# Recognition of a sirohydrochlorin cobaltochelatase by a minibinder

Target, sirohydrochlorin cobaltochelatase from Ignicoccus (possibly one domain): MKILTVLLLVAHGSKNEKFNEMVLRVAMQLKRKAGKVYVGFLLGTPSVREAAEKAFAESDEVIVVPFFIAEGSHVVKDLKKEIEEVAKGSGKKVVFAKALGDHPLVVEALYQRFVEALRSSITS

Starting binder, 86 residues: MTEEEKRAFIQKMKSELQKVKEKAEKGEPPEELRSEFTRLYYKLYKMGHKKKFFKSEEEEEEFEDLMDEIYDLFLEAEEREEKKKQ

Structure prediction before any mutation:
Amino acid sequence: MKILTVLLLVAHGSKNEKFNEMVLRVAMQLKRKAGKVYVGFLLGTPSVREAAEKAFAESDEVIVVPFFIAEGSHVVKDLKKEIEEVAKGSGKKVVFAKALGDHPLVVEALYQRFVEALRSSITS
Amino acid sequence: MTEEEKRAFIQKMKSELQKVKEKAEKGEPPEELRSEFTRLYYKLYKMGHKKKFFKSEEEEEEFEDLMDEIYDLFLEAEEREEKKKQ
């Protein structure tokens, strides 16, 4: 039998719903690639706990992908602790992916943003 | 949430979806449509995470069907946006 693995996308979140909508749009795009994708917010709705509860209820393995640049020890520790508490006693596997950091695609995205702004500066 | 409030929420979401579909027929740009479908999807997504929101499998299936419809429309808008870049 194949193991059902799902992606849990975790973002900081904001009271500004447009930020959270952007994260949801990323998750909807990831769904085409990864299948089941859940989203949780440290400061927003649904919370990391709520999203993790649903993910573990509906899967055998959860891969947690942090949607932020860096893994500050405070943020990583709080995130990991909360998700591991939800996973406690379930018998289900959790794996934590690295934050985006200096991923080559992050570098390329930053350069593209620089070029876009440079083009606007030259033509104005 | 009462049954009345839940029914009103679902009706409101269906009404908002219909309005976005009408904008699509009037030629609203695909990047704007993608954003509007994302907003609707998120509103439903948040509600679907509430404990005891569904009282039956039929109710849950209807909710999931609505979310799937919005997702499919999001994908259509995304495809149209990608074609504009090519």

The site follows a target helix from Glu17 to Arg32, where Leu24 and Met28 lie among charged and polar residues. Beside it are a strand (Tyr38, Val39, Phe41), a loop (Thr45, Pro46) and another helix (Glu50, Ala51, Lys54). The binder meets this surface with its second helix, including positions 34 to 49, and its third, including positions 71 to 78.

All structures here are modeled, so every effect on binding is a prediction rather than a measurement. Each candidate carries replacements in the binder and is compared with the parent, the best design up to that point.

## The helical face around Met28

Arg39Gln + Phe74Met greatly reduces predicted binding. Gln39 still touches target Glu21, as the arginine does. The Phe74 ring spans target Arg25, Met28 and Gln29, whereas methionine reaches only Met28, and binder Tyr41 also loses target Leu24. A flexible chain seems a poor substitute for the broad ring, though the lost charge at 39 may contribute.

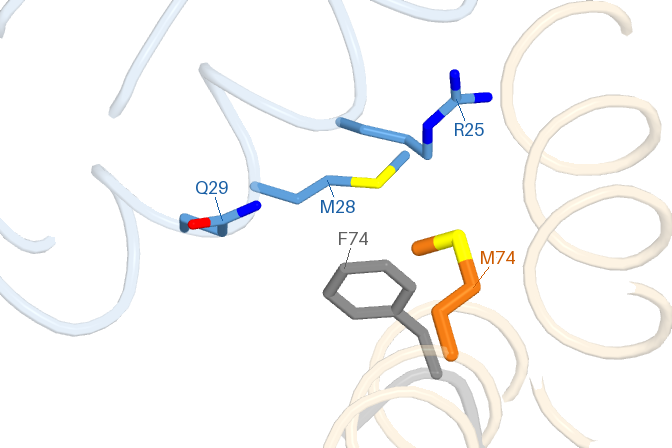
Phe74Met beside target Arg25, Met28 and Gln29, with the old side chain gray, the new one orange and target residues blue. Each close-up shows one of several predicted models, with close polar atoms joined by dashes; a bond that most other predictions lack is treated as absent in the text.

With Thr38Asp + Lys51Arg + Tyr71Trp, predicted binding is reduced. Asp38 trades threonine's packing against target Glu21, Leu24, Arg25 and Met28 for a salt bridge to Arg25. Trp71 covers more of the target helix but lacks tyrosine's hydrogen bond to the Met28 backbone, and Arg51, in a binder loop, finds no lasting partner. The binder shifts, suggesting that the new side chains fit its original placement poorly.

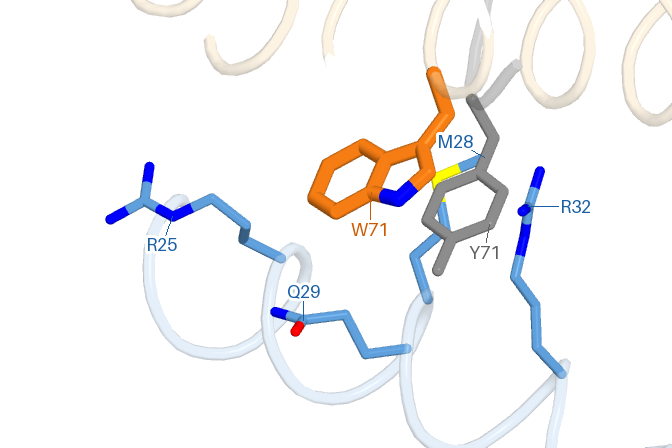
Tyr71Trp near target Arg25, Met28, Gln29 and Arg32, with the old binder superimposed on the new pose.

## The strand and adjoining loop

Predicted binding is sharply reduced by Tyr45Phe + Leu75Phe. In the parent, Tyr45 rests against target Leu24, Val39 and Pro46 and hydrogen-bonds to the Val39 backbone, while Leu75 lies against target Arg32. The candidate cannot be placed reliably on the target. Losing the hydroxyl is a plausible cause, but so is the added bulk at 75.

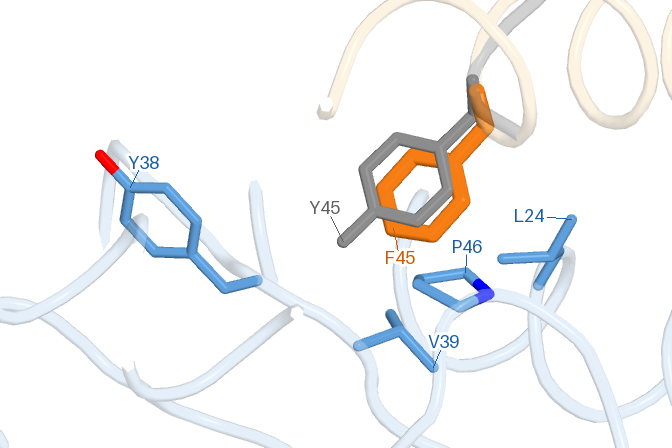
Tyr45Phe with target Leu24, Tyr38, Val39 and Pro46.

Ser35Glu + Tyr45Val + Glu78Trp leaves predicted binding greatly reduced, with no dependable bound arrangement. Valine has neither the reach nor the hydroxyl of Tyr45. Tryptophan displaces a glutamate that hydrogen-bonds to target Gln29, and Glu35 replaces a serine that only grazes target Arg25. Their separate effects are unknown.

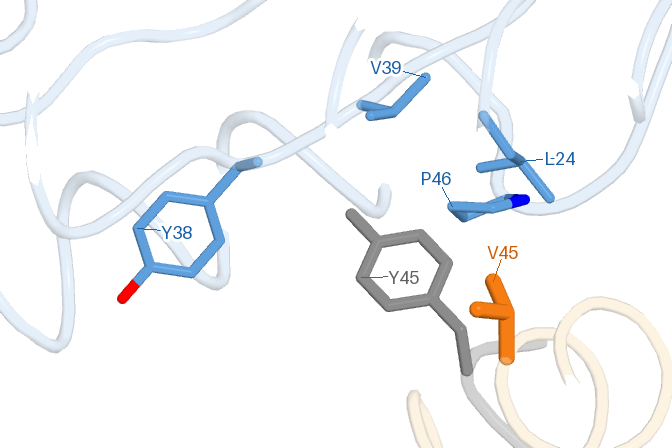
Tyr45Val with target Leu24, Tyr38, Val39 and Pro46.

For Arg39Glu + Tyr42Ala + Leu75Tyr, predicted binding is much reduced, and the docking is uncertain. The parent's Tyr42 lies across target Asn20, Glu21, Leu24 and Phe41, hydrogen-bonding to Asn20 and the target Thr45 backbone. Alanine can supply little of this. Glu39 would also put a negative charge beside target Glu21, and Tyr75 adds bulk near Arg32.

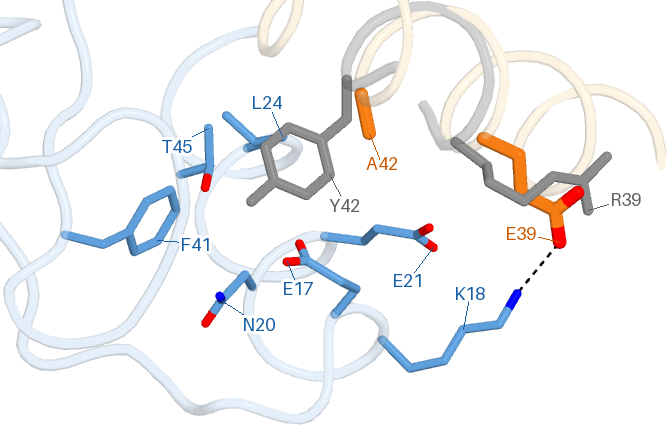
Tyr42Ala and Arg39Glu near target Asn20, Glu21, Leu24, Phe41 and Thr45.

Tyr45Thr + Gly48Ser + His49Tyr reduces predicted binding. The binder's Thr45 keeps contact with target Leu24 and Pro46 but loses the Val39 backbone bond. Tyr49 takes up that bond and extends histidine's contacts with Pro46 and Lys54 to target Tyr38 and Ala51. Ser48, like glycine, only brushes Lys54, and binder Arg34 and Arg39 lose their contacts. The new ring apparently does not make up for these losses.

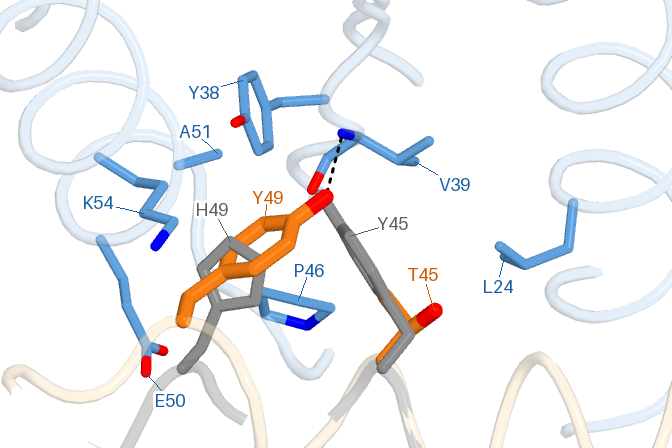
His49Tyr and Tyr45Thr with target Leu24, Tyr38, Val39, Pro46, Ala51 and Lys54.

## The flanks at Arg25, Lys31 and Lys54

Predicted binding is strongly reduced with Arg34Leu + Ser35Gly + His49Lys, and no trustworthy complex emerges. Leu34 removes a positive charge next to target Arg25, but Lys49 would introduce one near target Lys54 in place of a ring. Glycine at 35 may also loosen the second helix.

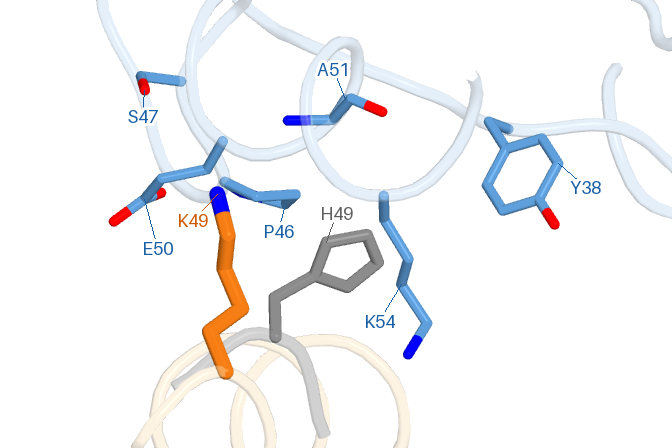
His49Lys superimposed on the earlier design's pose, near target Tyr38, Pro46, Glu50 and Lys54.

The pair Arg39Met + Tyr71His reduces predicted binding. His71 preserves tyrosine's backbone bond to target Met28 and its packing on Met28 and Lys31, and binder Asp68 gains a salt bridge to Lys31. Neutral Met39, however, scarcely reaches target Glu21. That weakened contact, or the smaller ring at 71, could account for the result.

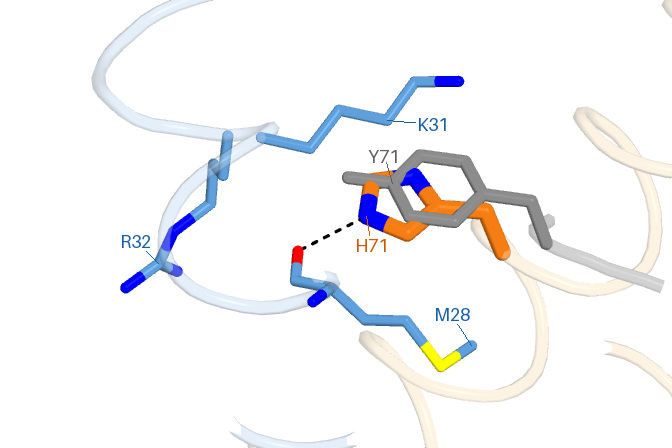
Tyr71His with target Met28, Lys31 and Arg32.

With His49Phe + Glu60Lys, predicted binding is improved. Where histidine touches target Pro46 and Lys54, phenylalanine also meets Tyr38, Glu50 and Ala51, and binder Tyr45 gains contact with target Tyr38. A nonpolar ring appears to suit this patch of rings and side-chain carbons. Position 60, on the third helix, has no persistent target contact before or after, so Phe49 is the likelier contributor. Both replacements pass into the new parent.

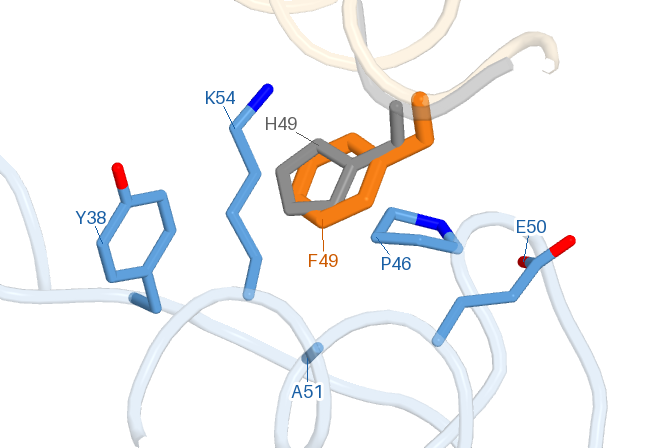
His49Phe among target Tyr38, Pro46, Glu50, Ala51 and Lys54.

## The ridge from Arg25 to Arg32

Thr38Tyr + Phe74His greatly reduces predicted binding. The new tyrosine at 38 hydrogen-bonds to target Gln29 but gives up threonine's contact with Glu21, and the parent's salt bridge from Arg39 to Glu21 disappears. His74, like methionine earlier, retains only target Met28. Crowding at 38 and thinner coverage at 74 may both matter.

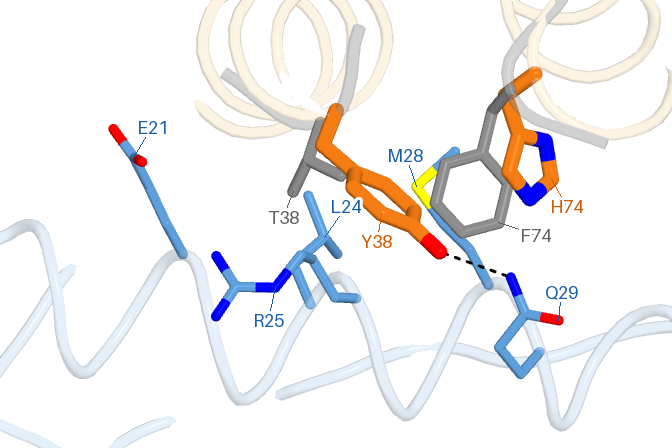
Thr38Tyr and Phe74His along target Glu21, Arg25, Met28 and Gln29.

Predicted binding is improved by Arg34Gln + Gly48Ser + Leu75Ile. Gln34 has no sustained target contact, so the close approach of two positive charges, Arg34 and target Arg25, is gone. Ser48 adds a second hydrogen bond to target Lys54 alongside glycine's backbone bond. Ile75 sits against target Arg32, which leucine only skims in this parent, and binder Glu79 gains a salt bridge there. Each could help, and all three replacements are carried forward.

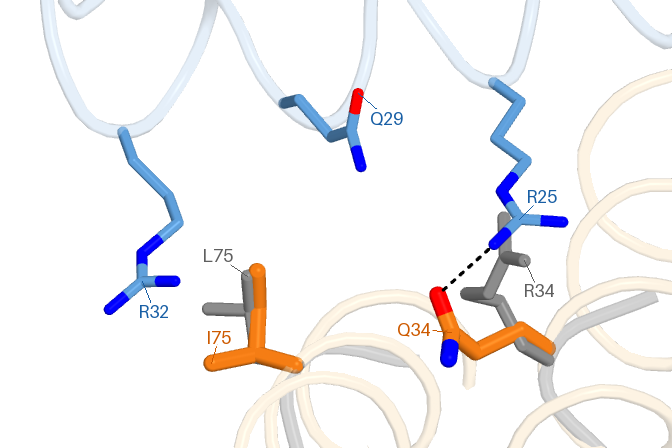
Arg34Gln and Leu75Ile with target Arg25, Gln29 and Arg32.

Ser35Lys + Thr38Ala + Glu78Leu improves predicted binding and becomes the parent. Lys35 lies along target Arg25, which serine hardly reaches, while Ala38 keeps only Arg25 of threonine's partners. Leu78 gives up a hydrogen bond to target Gln29 and a salt bridge to Arg32 but packs against both, and binder Glu82 now pairs with Arg32. Nonpolar contact with these long side chains may help. Yet Arg39 loses its salt bridge and Lys35 adds like charge, so the contacts explain the gain only partly.

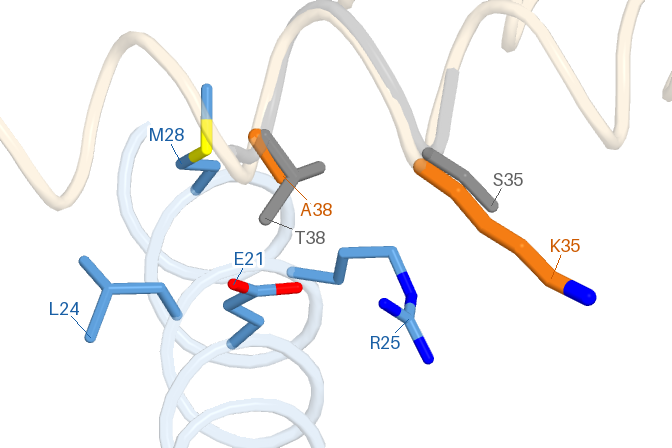
Thr38Ala and Ser35Lys with target Glu21, Leu24, Arg25 and Met28.

## Around Glu17, Leu24 and Met28

Under Gln34Glu + Tyr41Phe + Lys46Met, predicted binding is sharply reduced, and the binder's position is unresolved. Methionine cannot form the salt bridge from Lys46 to target Glu17. Phe41 strips the hydroxyl from a binder ring that covers target Leu24 and Met28, and Glu34 adds charge at the margin near Arg25. The lost salt bridge is one plausible cause.

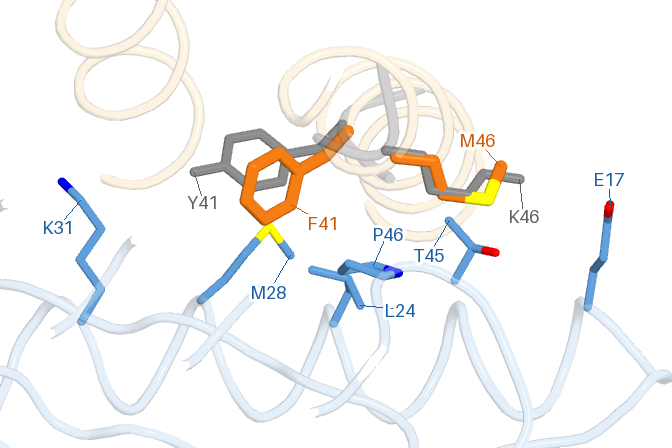
Tyr41Phe and Lys46Met with target Glu17, Leu24, Met28 and Thr45.

Predicted binding is reduced for Lys46Arg + Phe74Thr. Arginine reproduces lysine's salt bridge to target Glu17 and its contact with target Thr45. Thr74 loses target Arg25 and Gln29, keeping only Met28. The same loss accompanies methionine and histidine here, which points to the value of the phenyl ring.

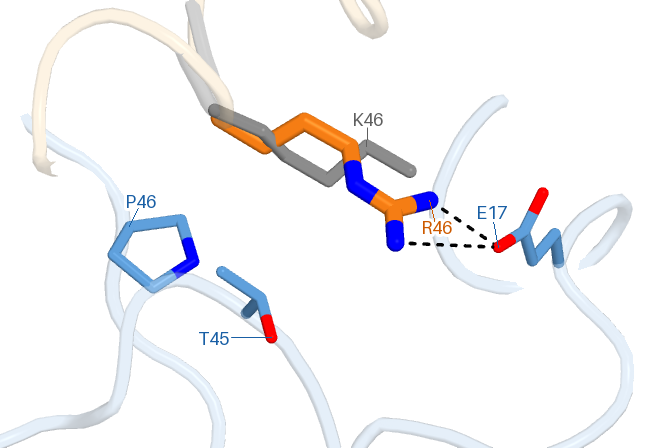
Lys46Arg with target Glu17, Thr45 and Pro46.

Tyr42Trp + Asp68Glu reduces predicted binding. Trp42 touches more of the target and hydrogen-bonds to Glu17, while Glu68 turns a marginal contact with target Lys31 into a salt bridge. However, tyrosine's bonds to target Asn20 and the Thr45 backbone vanish, and binder Lys46 and Phe74 each lose a contact. Tyrosine's particular fit seems to count for more than extra surface.

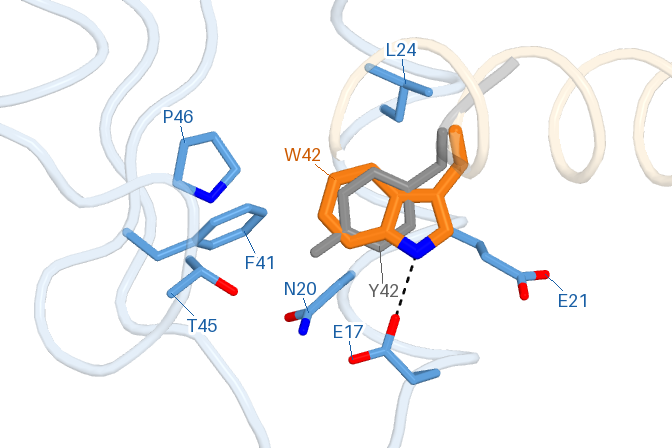
Tyr42Trp among target Glu17, Asn20, Leu24, Phe41, Thr45 and Pro46.

With Arg39Ser + Tyr71Arg + Glu79Thr, predicted binding is heavily reduced. Arg71 still touches target Met28 but loses the parent's hydrogen bonds to the Met28 and Arg32 backbones, and it brings positive charge to an already basic patch. Ser39 nearly loses target Glu21, Thr79 drops a faint contact with Arg32, and binder Glu82 no longer pairs with Arg32. These losses probably compound.

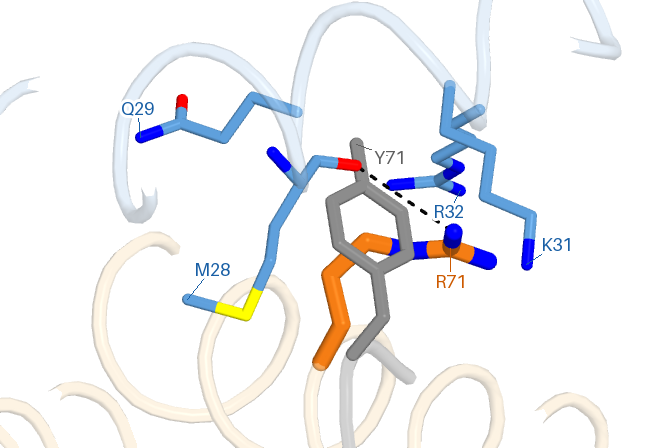
Tyr71Arg near target Met28, Lys31 and Arg32, with the old binder superimposed on the new pose.

Tyr41Asn + Tyr42Pro leaves predicted binding greatly reduced, without a credible bound structure. Asparagine is small and polar for covering target Leu24 and Met28. Proline removes the ring and hydrogen bonds of Tyr42 and probably distorts the second helix.

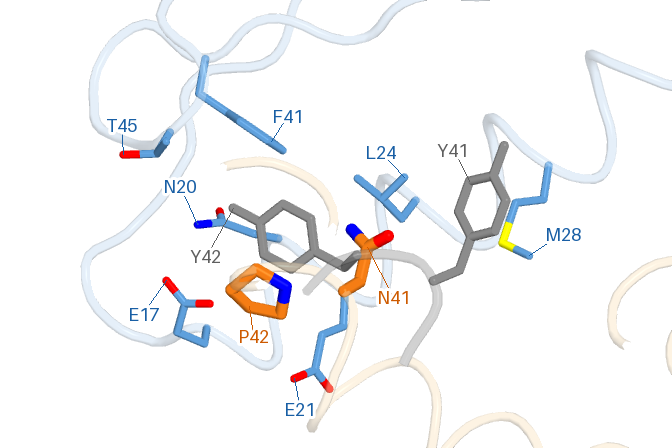
Tyr42Pro and Tyr41Asn superimposed on the earlier design's pose, near target Asn20, Leu24, Met28, Phe41 and Thr45.

## The interface as a whole

The best design carries Arg34Gln + Ser35Lys + Thr38Ala + Gly48Ser + His49Phe + Glu60Lys + Leu75Ile + Glu78Leu. Its predicted binding is greatly improved over the start, and its interface is modeled with confidence.

Final binder: MTEEEKRAFIQKMKSELQKVKEKAEKGEPPEELQKEFARLYYKLYKMSFKKKFFKSEEEKEEFEDLMDEIYDLFIEALEREEKKKQ

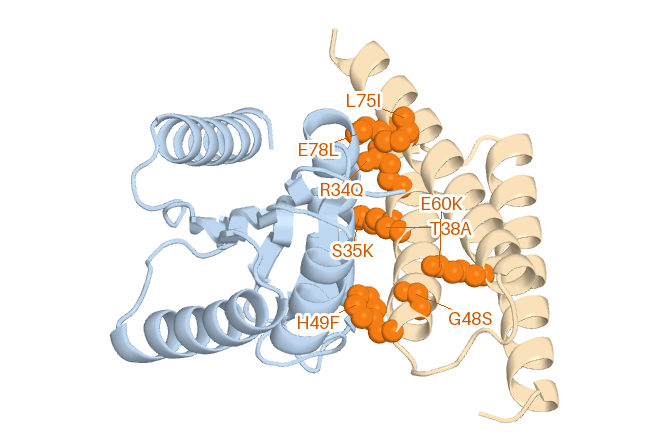
The final complex, with the target pale blue, the binder pale orange and side chains that differ from the start as orange spheres.

Because replacements come in groups, preferences at single positions are inferences. The predictions favor an aromatic core on the binder: Tyr41 over target Leu24 and Met28, and Tyr42, Tyr45 and Tyr71 combining packing with hydrogen bonds to the target backbone. Phenylalanine suits position 49, against target Tyr38 and Pro46, and position 74, across target Arg25, Met28 and Gln29.

Around this core they favor positive residues at 39 and 46, facing target Glu21 and Glu17. The favored margins have neutral glutamine at 34, lysine at 35, a small residue at 38 and serine at 48, with aliphatic side chains at 75 and 78 and glutamate at 82 meeting target Arg32. They disfavor shrinking the core rings, removing their hydroxyls, substituting tryptophan at 42 or 71, and placing positive charge at 49 or 71. New salt bridges do not appear to repay the loss of core contacts.